# An antibody Fv against a bacterial PUA-like domain

The starting design was an antibody Fv set against a predicted bacterial RNA-binding protein that contains a PUA-like domain.

Target sequence: MAKWLFKSEPNVWSWDMQVAKGDVGEEWNGVRNYLARNNMRAMQIGDQGFFYHSNIGKEIVGIVEVCALSHQDSTTDDPRWDCVDIRAVRPLKRPVTLAEVKGDPRLSEMALVTSMRLSVQPVTEEEWKIVCELGEIDP

Starting design: VH: EVKLEESGGGLVQPGGSMKLSCAASGFEFEWRDMDWVRQSPEKGLEWVAEIKGLLQGSATNYAESVKGRFTISRDDSRSVVYLQMNNLKPEDTGIYYCTGIAFNYWGQGTTLTVSS VL: DIVLTQSPASLAVSLGQRATISCRASESLKSRGKNDLNWFQQKAGQPPKFLIYAAKRLRSGVPARFSGSGSGTDFSLIIHPVEEDDTAVYFCQQRKSAITTFGGGTKLEIK

Computed backbone of the complex, before any changes:
Amino acid sequence: MAKWLFKSEPNVWSWDMQVAKGDVGEEWNGVRNYLARNNMRAMQIGDQGFFYHSNIGKEIVGIVEVCALSHQDSTTDDPRWDCVDIRAVRPLKRPVTLAEVKGDPRLSEMALVTSMRLSVQPVTEEEWKIVCELGEIDP
Amino acid sequence: EVKLEESGGGLVQPGGSMKLSCAASGFEFEWRDMDWVRQSPEKGLEWVAEIKGLLQGSATNYAESVKGRFTISRDDSRSVVYLQMNNLKPEDTGIYYCTGIAFNYWGQGTTLTVSS
Amino acid sequence: DIVLTQSPASLAVSLGQRATISCRASESLKSRGKNDLNWFQQKAGQPPKFLIYAAKRLRSGVPARFSGSGSGTDFSLIIHPVEEDDTAVYFCQQRKSAITTFGGGTKLEIK
Repeated sequence: MAKWLFKSEPNVWSWDMQVAKGDVGEEWNGVRNYLARNNMRAMQIGDQGFFYHSNIGKEIVGIVEVCALSHQDSTTDDPRWDCVDIRAVRPLKRPVTLAEVKGDPRLSEMALVTSMRLSVQPVTEEEWKIVCELGEIDP
Repeated sequence: EVKLEESGGGLVQPGGSMKLSCAASGFEFEWRDMDWVRQSPEKGLEWVAEIKGLLQGSATNYAESVKGRFTISRDDSRSVVYLQMNNLKPEDTGIYYCTGIAFNYWGQGTTLTVSS
Repeated sequence: DIVLTQSPASLAVSLGQRATISCRASESLKSRGKNDLNWFQQKAGQPPKFLIYAAKRLRSGVPARFSGSGSGTDFSLIIHPVEEDDTAVYFCQQRKSAITTFGGGTKLEIK
């Protein structure tokens, strides 16, 4: 199963809001970047991802999973834009800050560091394990 | 492979009690929402109760028709969800399904008959 | 509670033709730009199977001959072309409220 990272501004869509949707989940809509859109098109049901609070917080707070394949974004009629649905799986026991990720040489190539403007990103299996270690959860 | 297996159904007189169990496997049970849905010829499918996973504090919700009489609970260490049914009425008769992960997975059901 | 009224109660459709099953909600199911209306299929002796979510979106592995339409209070499940394997009872379900409810079901038979 592939691993991902999803960035959200907590004033717009927080981890707590995502948790409130339960196992039903919610559209990851509003994405207007072609690379992020293409990453969502590559996802499969059950792929997991980190939930990252951007702007304020700047930290990974939880794990989500893909529960619906890529489909038309409900916030637009433009067929160029689609999105997956995700649902909250579990929290990190301890949030992992952007500063901690930047400061860990094992994560120097992680897209969170190298592609900071990309809102939906791939995460390697090794990066996943290290972030889970920092977040005090099992991978 | 997700598996849900209900047990505990049977025949009971009106006013009686029964406890249903649902054994779950193949997923991280403690984080997932679980539901009971019942089915009868008269009413079709009827949602009965839900219990949330740990993210939402295992919060519960009930259909109005069973509130105060039924209690949903879970044992995360054993991966089992329960439905304690008290003060049973003939209209509670039906097949009881355990379902999980937003109704994506269903057991085969266990039959409850409430009759004199 | 949100009441879902399905019609017809049963229908018989010739192989290869179109079946249309209606579901009407007692209040709008629209929430955040989506309709919280699902469709389930139940074959004899089996538990329900999840077919369609958000009124129009197929679950993974559901054949493209199934489709959903509608918004607000009025929804339809459409099967075209109908195949022998589609003999079942079909239920709509709403998840807009925490109190989930189902429609009364529609029995589909193949002539």

Residues are numbered sequentially along each chain, not by an antibody scheme. Binder residues carry the label VH or VL, and all others belong to the target. Every structure and effect described here was computed from a model of the complex, and none was measured.

VH covered a mixed hydrophobic and charged surface. VH W31 lay against target R90 and P91, and VH L55 against V19 and the strand from A88 to P91. VH Q56 hydrogen-bonded to the backbone of V19, while VH R32 formed salt bridges with D23 and E65. VH D33 and VH A102 met the loop carrying D23 and V24.

VL supplied positive charge to a neighbouring acidic stretch. VL K34 paired with target E26, and VL R57 paired with E27 while hydrogen-bonding to H71 and the Q72 backbone. VL Y53 rested on A68, and VL R95 on V24.

## CDR-L2, its framework and the VH loops

Step 1, VL R59K, was predicted to be tolerated, with no real gain or loss. The CDR-L2 arginine had only grazed target C67, and lysine found no lasting partner, although VH R32 gained packing against D23. Exchanging one long cation for another at the rim probably changed too little to matter. The starting design remained the current lead.

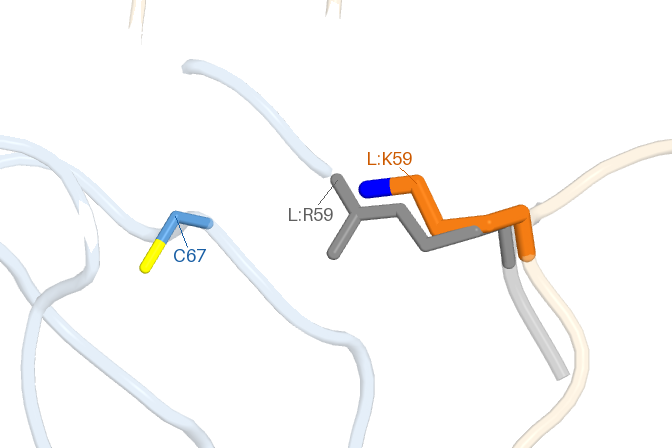
VL R59K near target C67, with the old side chain in gray, the new one in orange and target residues in blue. Here and below, any dashes link polar atoms that lie close in one sampled model; the text follows the consensus of the predictions, so the two can differ.

Step 2 combined VH R32Y/Q56S with VL R57H and was predicted to impair binding severely. The variant could not be placed reliably, so its contacts were unknown. The mutations removed the arginine that paired with target D23 and E65, the arginine that paired with E27, and the glutamine that reached the V19 backbone. Tyrosine is uncharged, histidine is mostly so, and serine is short. Lost charge pairing and reach were therefore plausible causes, but no single mutation could be blamed.

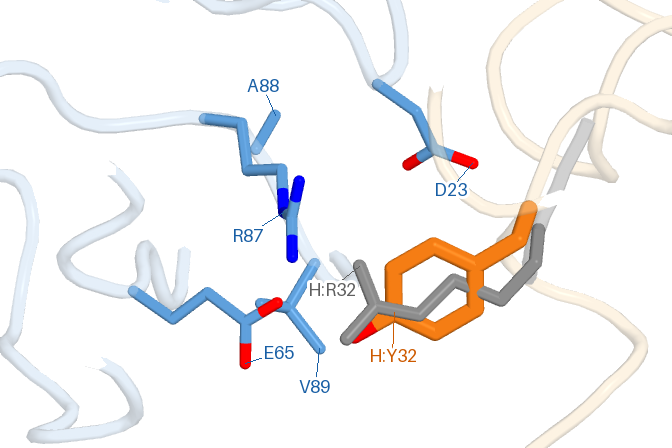
VH R32Y, with the variant laid onto the earlier design's pose, beside target D23, E65, R87, A88 and V89.

With VL Y53L in step 3, computed binding went down sharply. This framework tyrosine had packed against target A68, and the leucine variant gave no dependable pose. Leucine is hydrophobic too, but lacks the flat ring and the hydroxyl. The loss suggested that tyrosine's shape mattered, either against the target or as a support for nearby binder loops.

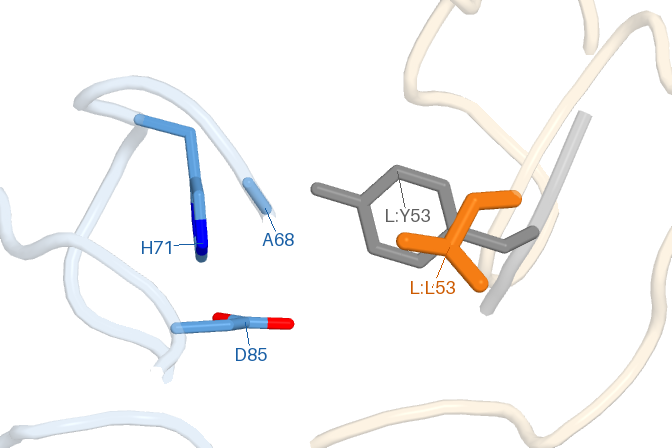
VL Y53L with target A68, H71 and D85.

Step 4 introduced VH E28L, which came out level with the current lead in the prediction. Glutamate and leucine alike only brushed target V89 and R90 from the edge of CDR-H1. A hydrogen bond appeared elsewhere, between VL R59 and the C67 backbone, without any overall benefit. The mutation was not kept.

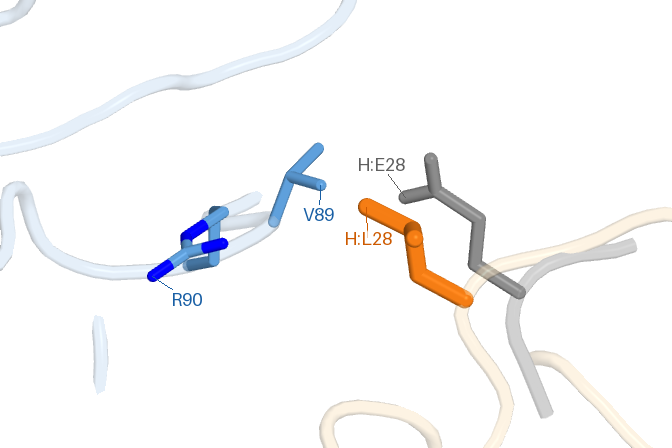
VH E28L beside target V89 and R90.

## The D23 loop, the V19 patch and CDR-L1

In step 5, VH D33Q/L55M together with VL G33Y was predicted to improve binding, and the variant became the current lead. VH D33 in CDR-H1 had made backbone hydrogen bonds with target D23, but had also held its negative charge close to that aspartate. Glutamine kept the packing without the like charge, though the hydrogen bonds were no longer seen. In CDR-H2, the longer, more flexible VH M55 retained the leucine's contacts and also reached W15. In CDR-L1, VL Y33 packed on E27 and S74, where glycine had scarcely met S74.

The pose shifted as well. VH E28 paired with R90, VH R32 gave up its salt bridge to D23 and packed on V89, VL K34 moved from E26 to D85, and VH A102 left V24. Reduced repulsion and broader packing could both have contributed, but the credit belonged to the mutations as a set.

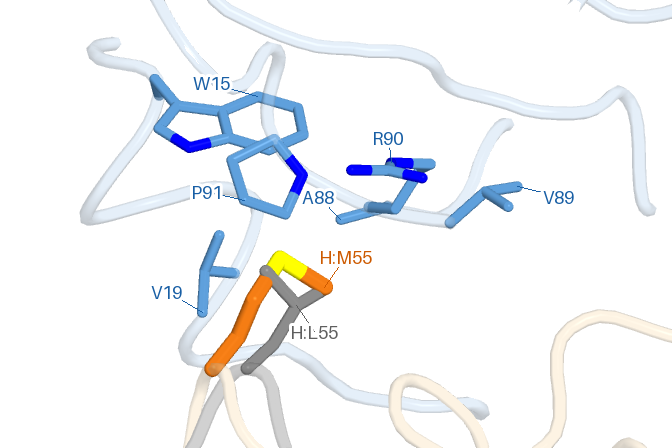
VH L55M among target W15, V19, A88, V89, R90 and P91.

VL Y33H, in step 6, was expected neither to help nor to hurt. The smaller ring stayed on target S74 but lost E27, and VH Q56 stopped packing on V19. The contact with E27 thus seemed dispensable at this position. Tyrosine was retained.

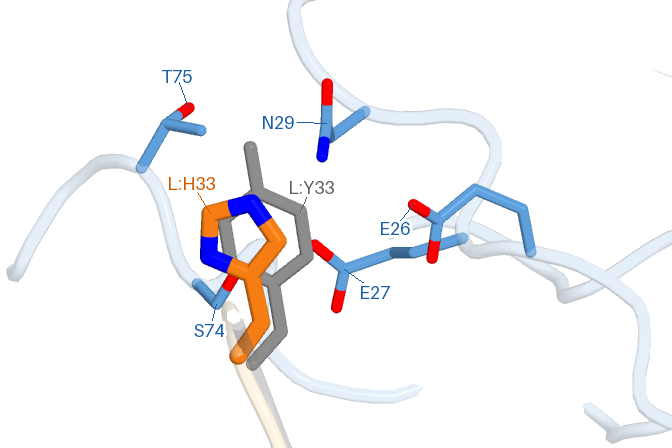
VL Y33H with target E26, E27, N29, S74 and T75.

The mutation in step 7 was VH Q33L, and it was predicted to be highly damaging. Glutamine had lain against target D23, whereas with leucine the model found no convincing arrangement of the complex. Both aspartate and glutamine had supported a pose here, which suggested a need for a polar side chain. A branched hydrocarbon could crowd D23 and shield it from water while offering no hydrogen bond in return.

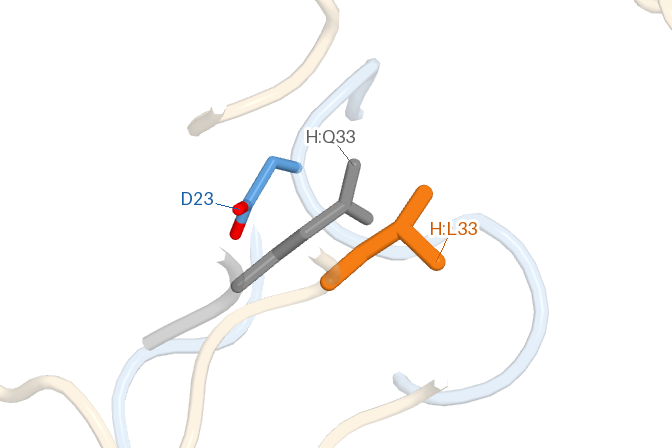
VH Q33L next to target D23.

Step 8, VH R32W/Q33L with VL Y33Q, came out far behind in the prediction. Again the pose was too uncertain to read. Tryptophan could not reproduce the salt bridge from VH R32 to target E65, and VL Q33 lacked the ring that had covered E27 and S74. However, VH Q33L had caused a large loss on its own, so this step said little about the other two mutations.

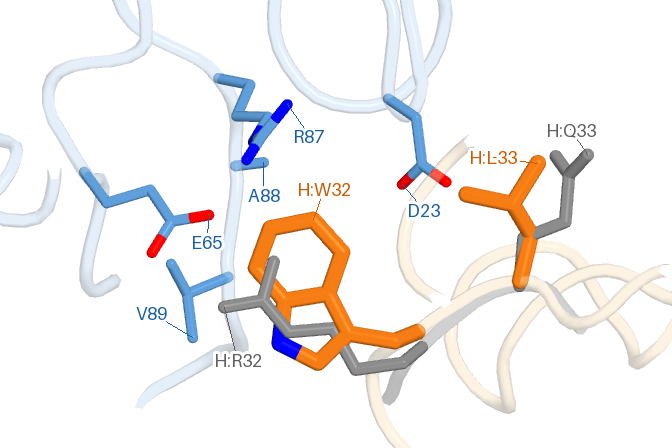
VH R32W/Q33L, with the variant laid onto the earlier design's pose, near target D23, E65, R87, A88 and V89.

## CDR-H3

In step 9, VH I101P was expected to hurt a great deal. Isoleucine had made only glancing contact with target E65 and R87, and proline made equally faint contact with D23. Elsewhere, VH E28 lost its salt bridge to R90 and VH R32 came off V89. The position's own contacts did not explain so large a drop. Proline restricts the backbone and removes its amide hydrogen, so it may have distorted this short loop.

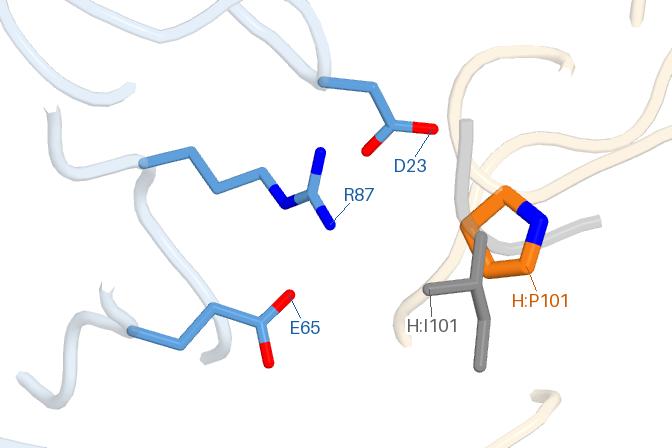
VH I101P with target D23, E65 and R87.

Computed binding fell steeply in step 10, which joined VH I101V/A102L to VL Y33I. VH V101 stayed at the margin near target D23 and R87, VH L102 added V24 to the alanine's contact with D23, and VL I33 packed on Q72 and S74 instead of E27 and S74. VH R32 lost V89 but regained its salt bridge to D23, VH Q33 made a backbone hydrogen bond to D23, and VH Q56 reached G22.

These contacts looked mostly favorable and did not account for the result. Altered packing within CDR-H3 or the loss of the VL ring might have been responsible, but the step could not separate them.

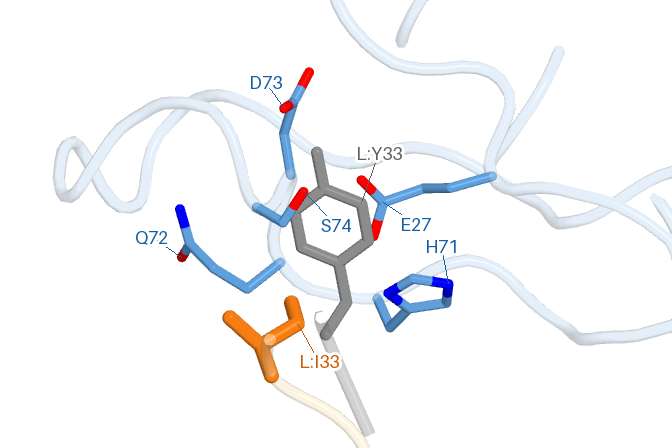
VL Y33I, with the old binder laid onto the new pose, near target E27, H71, Q72, D73 and S74.

## CDR-L1 and CDR-L3

Step 11 tested VL Y33W, which left computed binding essentially unchanged. The larger ring kept target E27 and S74 and extended over E26 and N29. Since histidine, tyrosine and tryptophan all fared alike, ring size appeared to matter little here. The current lead kept its tyrosine.

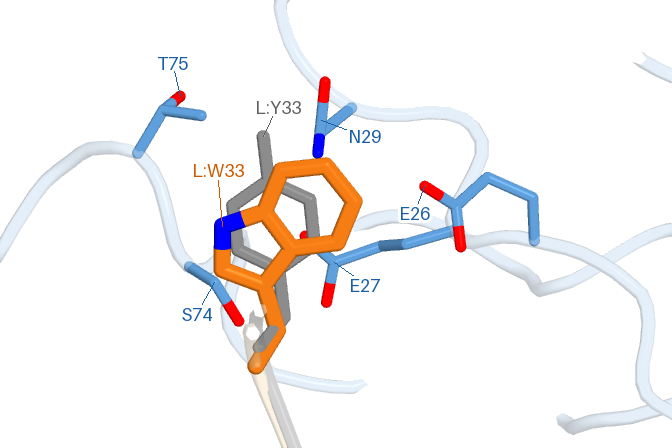
VL Y33W with target E26, E27, N29, S74 and T75.

VL T100L was predicted to be advantageous in step 12 and was carried forward. Neither threonine nor leucine at this CDR-L3 position held a steady contact with the target. The differences lay elsewhere: VH R32 traded its salt bridge with E65 for one with D23, packed on D23 and hydrogen-bonded to the A88 backbone, while VL K34 released D85. The benefit was presumably indirect, perhaps through leucine altering how the loop or the two variable domains packed.

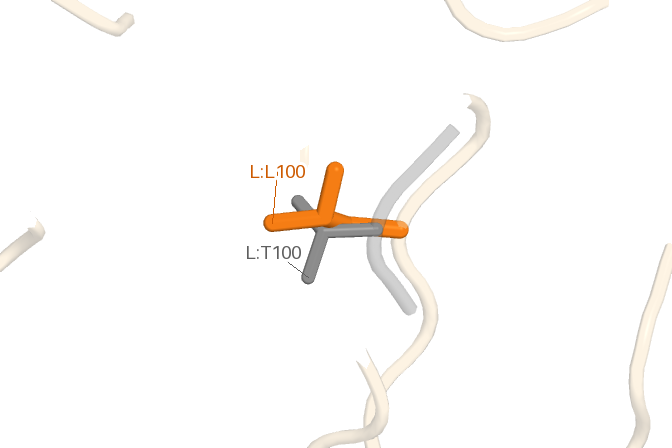
VL T100L, with the old binder laid onto the new pose and no target residue close enough to be drawn.

Step 13, VL Y33R, was predicted to impair binding and was set aside. In the current lead the tyrosine now rested on target S74 and T75, and arginine touched the same residues without forming a salt bridge to E26 or E27. VH R32 lost its backbone hydrogen bonds to A88 and V89 and its packing on V89, although it recovered E65 and VH M55 gained V89. An unpaired positive charge between VL R32 and VL K34 may have suited this loop less well than a ring.

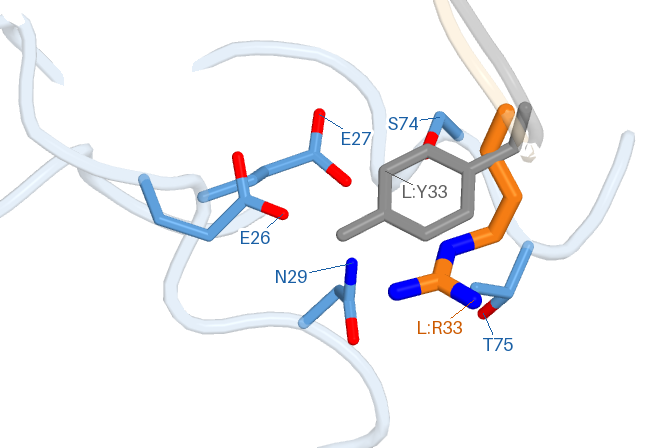
VL Y33R with target E26, E27, N29, S74 and T75.

## The edge of CDR-H1

Step 14 returned to VH E28L, which came out ahead in the prediction and became the current lead. The glutamate's salt bridge to target R90 was already absent by this point, and both side chains only skimmed V89 and R90. The one other change was that VH R32 no longer sat close to the like-charged R87. That relief may have helped, but the direct contacts offered no explanation. The same mutation had been neutral in step 4, so its value evidently depended on the rest of the design.

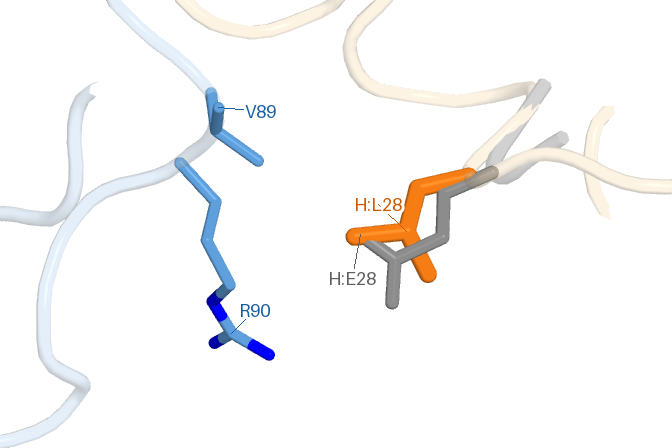
VH E28L against target V89 and R90.

## What the target wants from a binder

The best design carried VH E28L/D33Q/L55M and VL G33Y/T100L. It came out far ahead of the start in the prediction, with a confidently modelled interface.

Final design: VH: EVKLEESGGGLVQPGGSMKLSCAASGFLFEWRQMDWVRQSPEKGLEWVAEIKGLMQGSATNYAESVKGRFTISRDDSRSVVYLQMNNLKPEDTGIYYCTGIAFNYWGQGTTLTVSS VL: DIVLTQSPASLAVSLGQRATISCRASESLKSRYKNDLNWFQQKAGQPPKFLIYAAKRLRSGVPARFSGSGSGTDFSLIIHPVEEDDTAVYFCQQRKSAILTFGGGTKLEIK

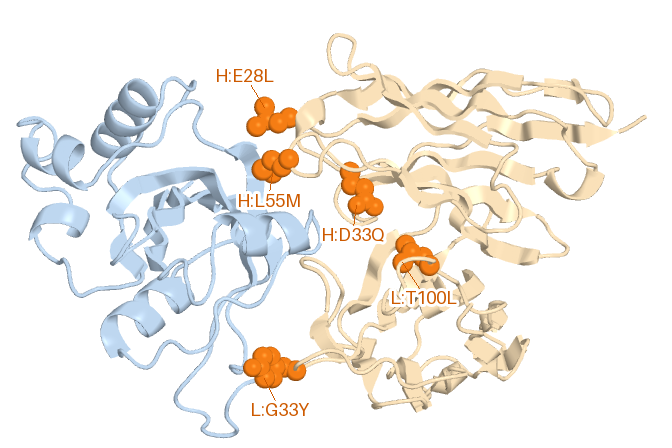
The whole final complex, with the target in pale blue, the binder in pale orange and side chains that differ from the start as orange spheres.

The predictions favored hydrophobic cover for the target surface around W15, V19, A88, R90 and P91, supplied by VH M55 and VH W31, with VH Q56 bonding to the V19 backbone. At D23 they favored a charged and polar approach. VH R32 paired with the aspartate and bonded to the A88 and V89 backbone, while the neutral VH Q33 made a backbone hydrogen bond to D23. VH A102 and VL R95 covered the adjacent V24.

The acidic E26 and E27 were met by cations: VL R32 and VL K34 at E26, and VL R57 at E27, with further hydrogen bonds to H71 and S74. Like the VH R32 and VH W31 contacts, these were features of the model that no single mutation had tested. The predictions also favored keeping VL Y53 and VH I101, and accepted a ring of any tested size at VL 33. Leucine helped at VL 100 and, in the later background, at VH 28, despite little or no target contact.

The predictions argued against leucine at VH 33 or VL 53, proline at VH 101, arginine at VL 33, and replacing several charged or polar anchors at once. Additional contacts alone were no guarantee of better computed binding.